Client: The target is a phage holin from Thermodesulfobacteriota: MNALKLMLSSMWGFVKPFARQFLTKAGPVLAKAAMEAVTVTATMHGSASHEKRDKAYDLIIDDLKQQGVAMGTDVSTSMVNAAIEVAVQNLKDK

The starting minibinder is: NDEIKLFQMAKKIAKAAIRHLREDFDEFIESIEAAGLMSPEVKKLIAEYKKEADEEEEKAYKEIAETEKEFLAEQAAKNN

Modelled complex:
């Protein structure tokens, strides 16, 4: 019972912090980093999709660090993964 | 312009993150059901967290919409 409560509550703790400050501050920075990373990884010919995703993730983390955006405080791992998804879709729509 | 484009991307990211979280939550509950672990106590706990999930999800989408409205008004003021 306690493990189930912990899992359920941790899933929701993620949702609470991100709407207003994310959209006006960290979110645009993350969006730009993700677009740049996906552009780079799109040129990785012969690589598997998971290899491209892992590389894009690392590029984004490095860029966020340079821009002063803190993982865990300003963005989460889930948001970085969502950013890659949105950036890949944006590239396909062009 | 670039500021509007990046904001719209950030909005899409926020919505995708909310969708992923809800999908993970629903998938976790489905795995509990498939494992035969749905005692009356577990069902009650899950129902409580589903209600909280619906409320927090609705709140998050409302905050996104409100923030977008404020951002677009600010952008319009810059162009006048």
């Amino acid at each position: 019972m306690n493990a189930l409560k912990l899992m359920l509550s941790s899933m929701w703790g993620f949702v609470k912090p991100f709407a207003r400050q994310f959209l006006t501050k960290a979110g645009p920075v993350l969006a730009k980093a993700a677009m740049e990373a996906v552009t780079v990884t799109a040129t990785m010919h012969g690589s598997a999709s998971h290899e491209k995703r892992d590389k894009a993730y690392d590029l984004i983390i490095d860029d966020l660090k340079q821009q002063g955006v803190a993982m865990g405080t300003d963005v989460s791992t889930s948001m970085v993964n969502a950013a890659i998804e949105v950036a890949v879709q944006n590239l396909k729509d062009k | 312009n670039d500021e509007i484009k990046l904001f719209q991307m950030a909005k899409k990211i926020a919505k995708a993150a909310i969708r992923h979280l809800r999908e993970d939550f629903d998938e976790f509950i489905e795995s509990i059901e498939a494992a035969g672990l749905m005692s009356p106590e577990v069902k009650k706990l899950i129902a409580e967290y589903k209600k909280e999930a619906d409320e927090e999800e609705e709140k998050a989408y409302k905050e996104i919409a409100e923030t977008e409205k404020e951002f677009l008004a600010e952008q319009a003021a810059k162009n006048n």

All structures and binding effects here are computed predictions that only experiments could confirm.

What does p.Phe25Leu + p.Phe28Met do? Binder Phe25 contacts target Leu8 and Met11, and Phe28 contacts target Leu4, Met7 and Leu8.

Consultant: Predicted binding stays level. Leu25 only grazes its partners, while Met28 trades target Leu4 for Met11. This hydrophobic patch apparently accepts nonaromatic side chains.

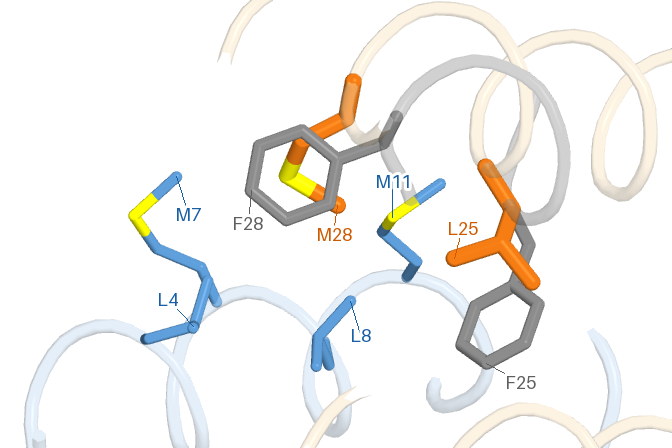
p.Phe25Leu + p.Phe28Met near target Leu4, Met7, Leu8 and Met11, with old side chains gray, new ones orange and target residues blue. Only one of the repeated predictions is pictured each time, with dashes for its possible hydrogen bonds; the text counts only contacts that most of the models share.

Client: And p.Ala17Tyr + p.Leu21Pro? Both original residues touch target Phe14.

Consultant: The modelled interaction hardly changes. Both keep that contact, and Tyr17 adds target Phe18, Ser78 and Met79. Proline's strain on the helix may offset any gain.

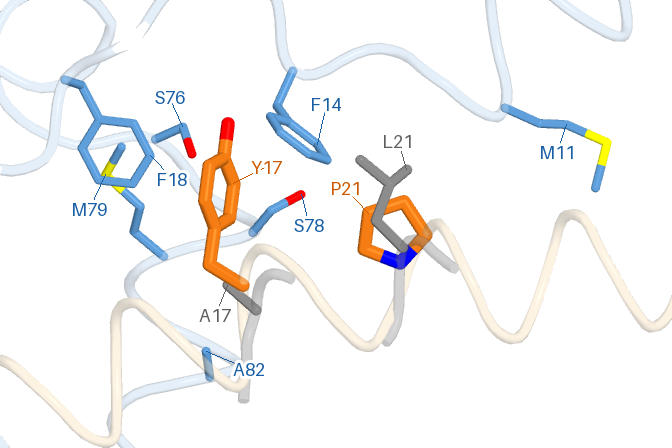
p.Ala17Tyr + p.Leu21Pro beside target Phe14, Phe18, Ser78 and Met79.

Client: What about p.Met9Gln + p.Arg19Ile + p.Asp54Asn + p.Ile64Leu? On the target, Met9 touches Met35, Val86 and Asn90, Arg19 salt-bridges Glu85, Asp54 brushes Trp12, and Ile64 meets Leu23.

Consultant: This is predicted to weaken binding. Gln9 hydrogen-bonds to target Asn90 but gives up hydrophobic packing, and the salt bridge disappears; either loss could be responsible.

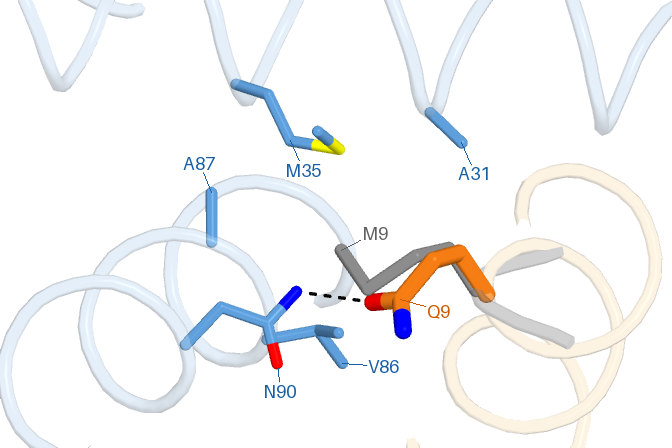
p.Met9Gln near target Met35, Val86 and Asn90.

Client: Take p.Phe7Ile + p.Ala10Gly. Phe7 rests on target Leu23, and Ala10 on target Gly27 and Pro28.

Consultant: The modelled interaction gets weaker. Both replacements barely reach the target, suggesting that the lost bulk matters. Glycine may also loosen the helix.

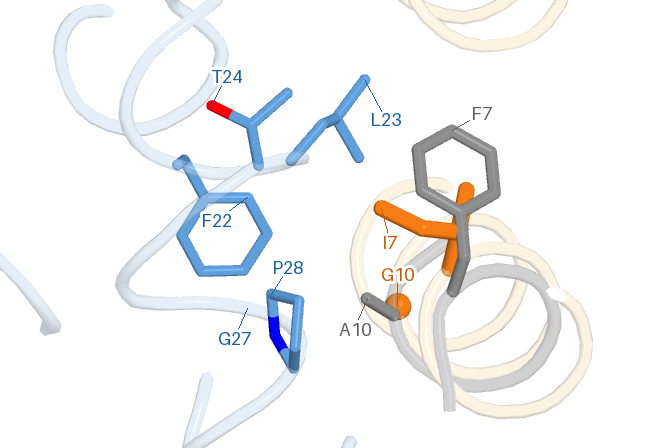
p.Phe7Ile + p.Ala10Gly beside target Leu23, Gly27 and Pro28.

Client: How about p.Leu21Met + p.Ala53Trp + p.Ala60Trp + p.Glu66Val? On the target, Leu21 touches Phe14, Ala53 touches Trp12, Ala60 skims Val15 and Ala19, and Glu66 pairs with Arg20.

Consultant: Predicted binding is similar. Met21 shifts to target Trp12 and Val15, and both tryptophans add contacts, perhaps compensating for the lost Glu66 salt bridge.

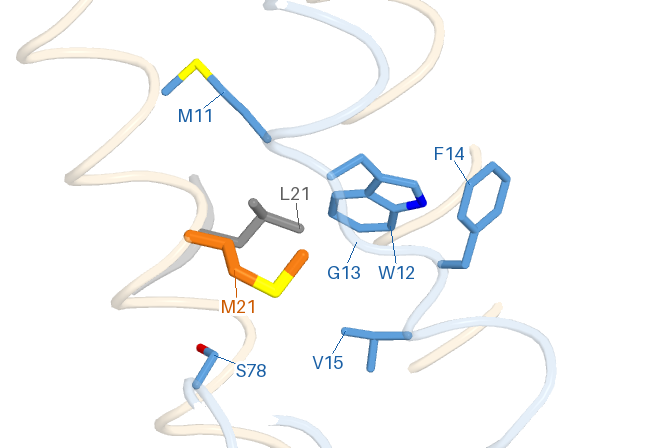
p.Leu21Met among target Trp12, Phe14 and Val15.

Client: And p.Leu6Gln + p.Ile13Tyr + p.Leu21Tyr + p.Phe25Leu? Leu6 contacts target Pro28, Ala31 and Lys32; Ile13 sits among target Phe22, Ala31, Ala82, Ala83 and Val86. Leu21 and Phe25 touch target Phe14 and Leu8/Met11, respectively.

Consultant: The modelled interaction gets far weaker, and the binder cannot be placed reliably. Tyr13 may overfill its pocket, or polar Gln6 may spoil packing, but without a trustworthy structure these are guesses.

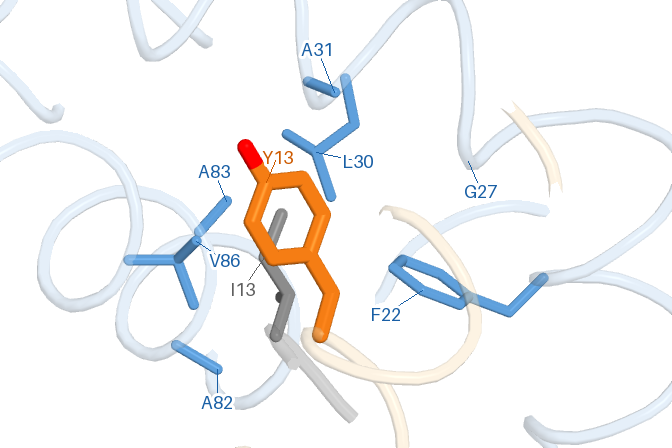
p.Ile13Tyr with target Phe22, Ala31, Ala82, Ala83 and Val86.

Client: What happens with p.Glu52Asn + p.Glu63Met? The glutamates lie against target Trp12 and Ala19, respectively.

Consultant: Little changes in predicted binding. Asn52 loses its contact and Met63 keeps its own, so neither charge seems essential.

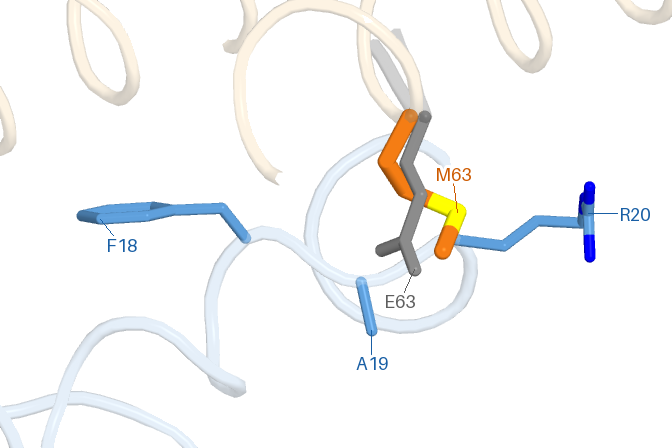
p.Glu63Met near target Phe18, Ala19 and Arg20.

Client: And p.Ala53Phe + p.Asp54Phe? Ala53 touches target Trp12, which Asp54 only brushes.

Consultant: The variant is predicted to match the reference, still the starting design. Phe53 keeps the same partner and Phe54 finds none, so the rings apparently add little.

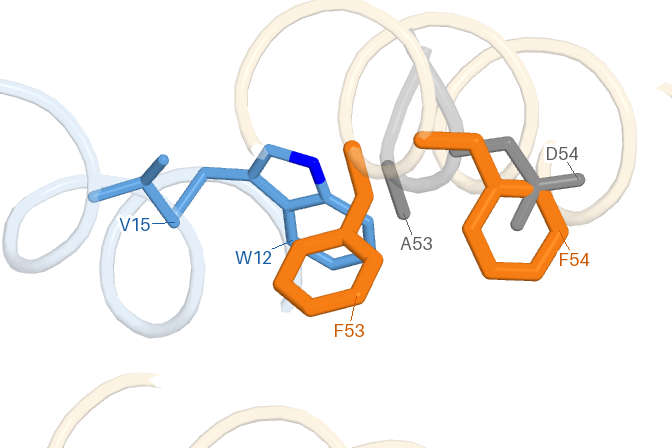
p.Ala53Phe + p.Asp54Phe near target Trp12 and Val15.

Client: What about p.Ala14Tyr + p.Glu56Ile? Ala14 touches target Phe22, and Glu56 skims target Val15 and Lys16.

Consultant: The modelled interaction gets stronger, making this the reference. Tyr14 nestles among target Phe18, Ala19, Phe22 and Met79 and hydrogen-bonds to the Ala19 backbone. Ile56 covers target Trp12 and Val15. Both plausibly help by burying hydrophobic surface.

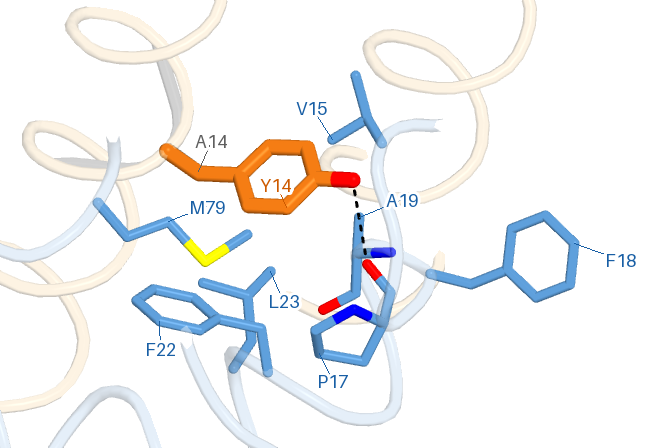
p.Ala14Tyr among target Phe18, Ala19, Phe22 and Met79.

Client: From there, p.Ile13Val + p.Ile18Leu + p.Tyr49Gly + p.Ala53Leu? Ile13 occupies the target's Phe22 pocket, Tyr49 contacts target Leu8 and Ser9, and Ala53 and, faintly, Ile18 touch target Trp12.

Consultant: Predicted binding holds steady. Val13 retains most pocket contacts and Leu53 keeps target Trp12. Gly49 loses the tyrosine's packing, which seems dispensable here.

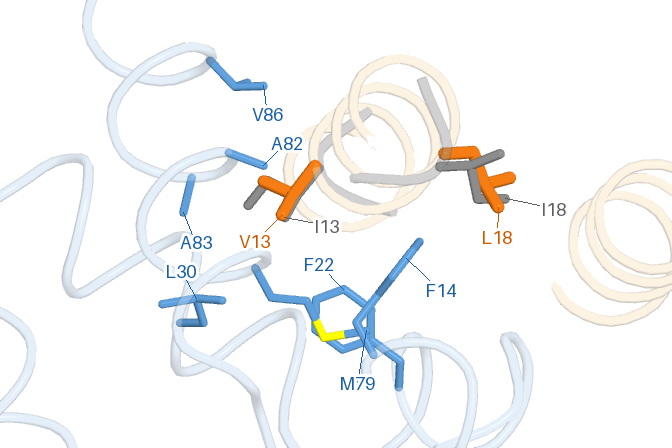
p.Ile13Val + p.Ile18Leu with target Phe22, Ala82, Ala83 and Val86.

Client: And p.Phe7Ala + p.Tyr14Trp + p.Ile56Thr + p.Lys59Glu? On the target, Phe7 meets Leu23, Tyr14 packs around Phe18 and bonds to Ala19, and Ile56 covers Trp12 and Val15. Lys59 has no stable partner.

Consultant: These are predicted to weaken binding. Thr56 keeps its partners and Trp14 still packs, but the backbone hydrogen bond is gone and Ala7 hardly reaches target Leu23. Either loss might explain it.

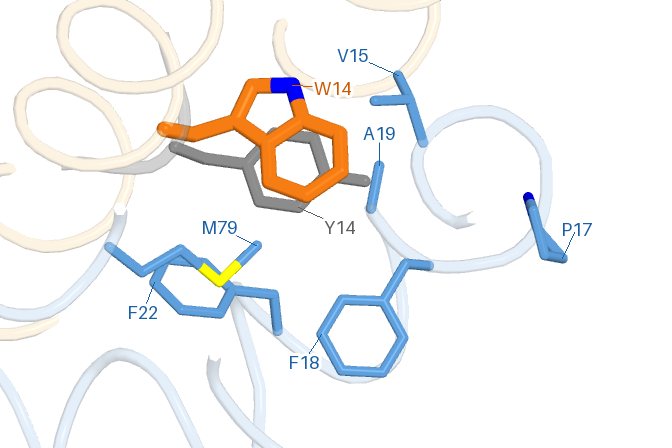
p.Tyr14Trp among target Phe18, Ala19, Phe22 and Met79.

Client: How does p.Lys12Gln + p.Tyr49Glu fare? Lys12 touches target Val86, and Tyr49 target Leu8 and Ser9.

Consultant: The modelled interaction is comparable. Those contacts persist, and Gln12 adds a hydrogen bond to target Asn90. Again, binder position 49 seems not to need a ring.

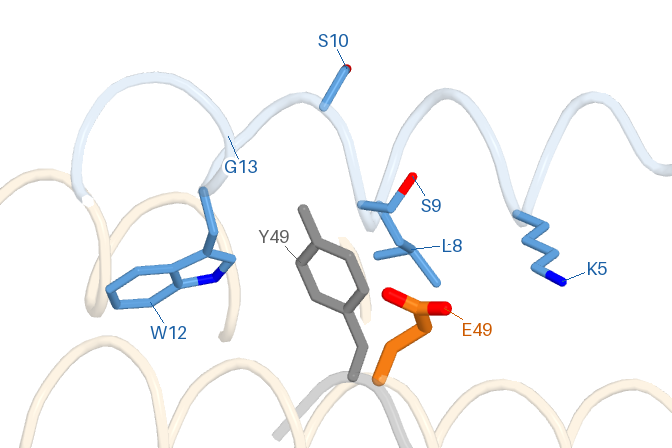
p.Tyr49Glu beside target Leu8 and Ser9.

Client: And p.Val42Asn + p.Leu45Ile? Val42 contacts target Leu4; Leu45 contacts target Leu4, Lys5 and Leu8.

Consultant: No clear change in binding is predicted. Only Ile45's contact with target Leu8 drops out, suggesting a forgiving edge.

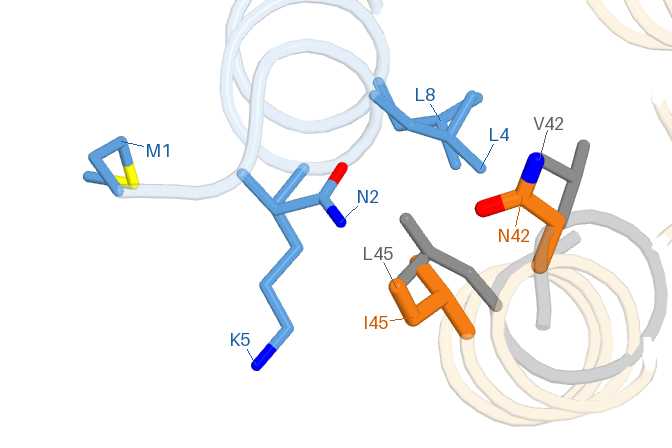
p.Val42Asn + p.Leu45Ile near target Leu4, Lys5 and Leu8.

Client: What about p.Phe7Arg + p.Ala53Gln? The originals rest on target Leu23 and Trp12, respectively.

Consultant: Here the modelled interaction gets weaker. Gln53 keeps its partner, but Arg7 leaves target Leu23 for Thr24. Losing that hydrophobic contact is the likelier cause, though neither mutation is isolated.

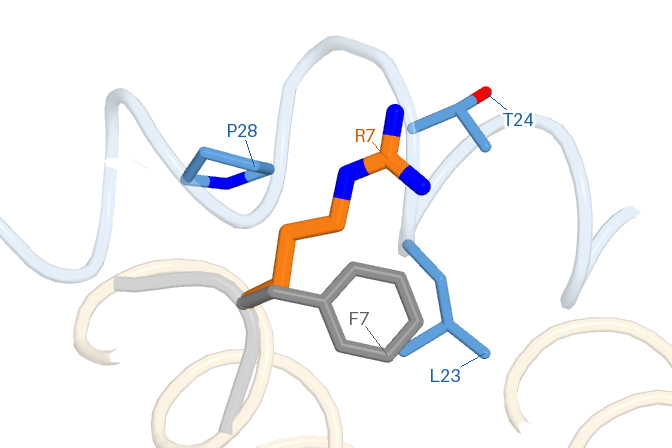
p.Phe7Arg near target Leu23, Thr24 and Pro28.

Client: Take p.Leu6Tyr + p.Ala16Thr + p.Tyr49Glu + p.Ala60Gln. On the target, Leu6 contacts Pro28, Ala31 and Lys32, Ala16 grazes Ala82 and Val86, Tyr49 touches Leu8 and Ser9, and Ala60 skims Ala19.

Consultant: This is predicted to strengthen binding and becomes the reference. Tyr6 keeps leucine's partners, Thr16 settles on target Ala82, and Glu49 retains target Leu8. Gln60 reaches target Phe18 and hydrogen-bonds to the Ala19 backbone. Longer side chains probably close gaps, but no single mutation can take the credit.

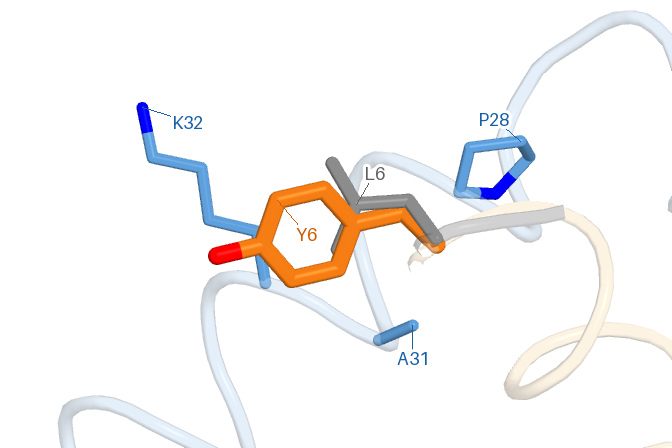
p.Leu6Tyr against target Pro28, Ala31 and Lys32.

Client: And p.Met9Trp + p.Ile13Phe + p.Gln60Ile + p.Glu66Pro? On the target, Met9 now touches Ala31 and Met35, Ile13 fills the Phe22 pocket, Gln60 bonds to Ala19, and Glu66 pairs with Arg20.

Consultant: Predicted binding weakens sharply. Trp9 and Phe13 both press against target Phe22, and binder Ala10 loses target Gly27 and Pro28, suggesting crowding. The Gln60 hydrogen bond and Glu66 salt bridge also vanish.

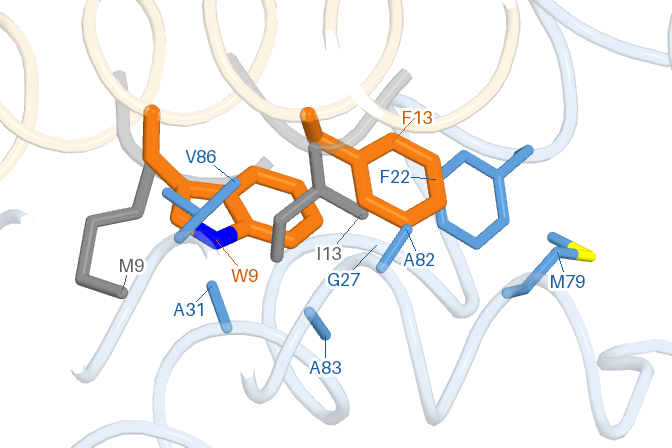
p.Met9Trp + p.Ile13Phe around target Phe22, Ala31 and Val86.

Client: What about p.Met9Leu + p.Leu21Thr? Met9 contacts target Ala31 and Met35, and Leu21 now touches target Val15.

Consultant: The modelled interaction stays much the same. Leu9 meets target Met35 and Asn90, and Thr21 meets target Met11, Trp12 and Phe14. Moderately sized replacements apparently fit.

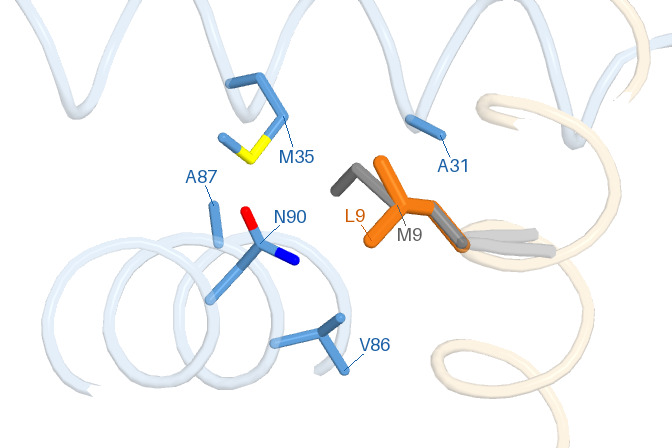
p.Met9Leu near target Ala31, Met35 and Asn90.

Client: And p.Ile46Lys + p.Ala53Gly? Ile46 brushes target Leu8, and Ala53 rests on target Trp12.

Consultant: The pair is predicted to weaken binding. Lys46 has no lasting contact, Gly53 scarcely reaches target Trp12, and binder Phe25 and Phe28 lose target Trp12 and Leu8, respectively. Packing between the binder's helices may be disturbed.

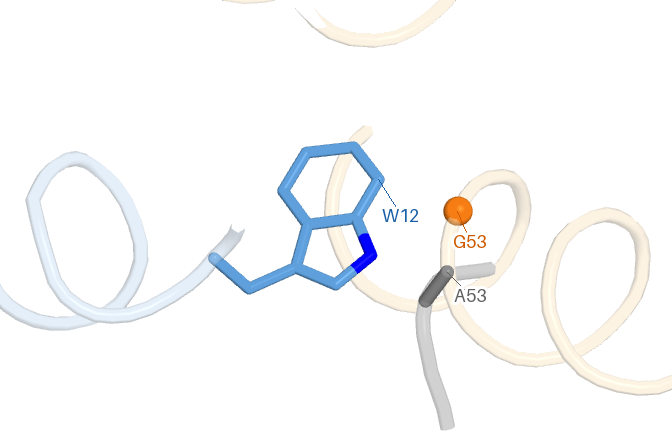
p.Ala53Gly beside target Trp12.

Client: Which design comes out best, and what does this target want?

Consultant: The best predicted binder carries p.Leu6Tyr + p.Ala14Tyr + p.Ala16Thr + p.Tyr49Glu + p.Glu56Ile + p.Ala60Gln: NDEIKYFQMAKKIYKTAIRHLREDFDEFIESIEAAGLMSPEVKKLIAEEKKEADEIEEKQYKEIAETEKEFLAEQAAKNN

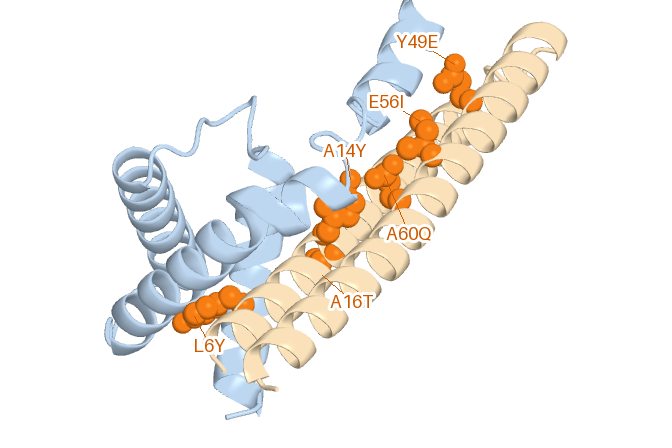
The final complex, with the target pale blue, the binder pale orange and side chains that differ from the start as orange spheres.

The predictions favor a closely fitted hydrophobic face on the binder's first helix: Tyr6 and Ala10 against target Pro28, Phe7 on target Leu23, methionine or leucine at 9, and isoleucine or valine at 13 in the target's Phe22 pocket. Binder positions 25 and 28 suit hydrophobic side chains over the target's Leu4–Trp12 stretch.

They also favor Tyr14 and Gln60, which combine packing with hydrogen bonds to the backbone of the target's Phe18–Ala19 region, along with Ile56 on target Val15 and Arg19 paired with target Glu85. Binder positions 21 and 49 are permissive.

Avoid aromatics at 13, replacing Phe7, and glycine at 10 or 53. Each accompanies weaker predicted binding, although always alongside other mutations, so the individual effects remain inferences.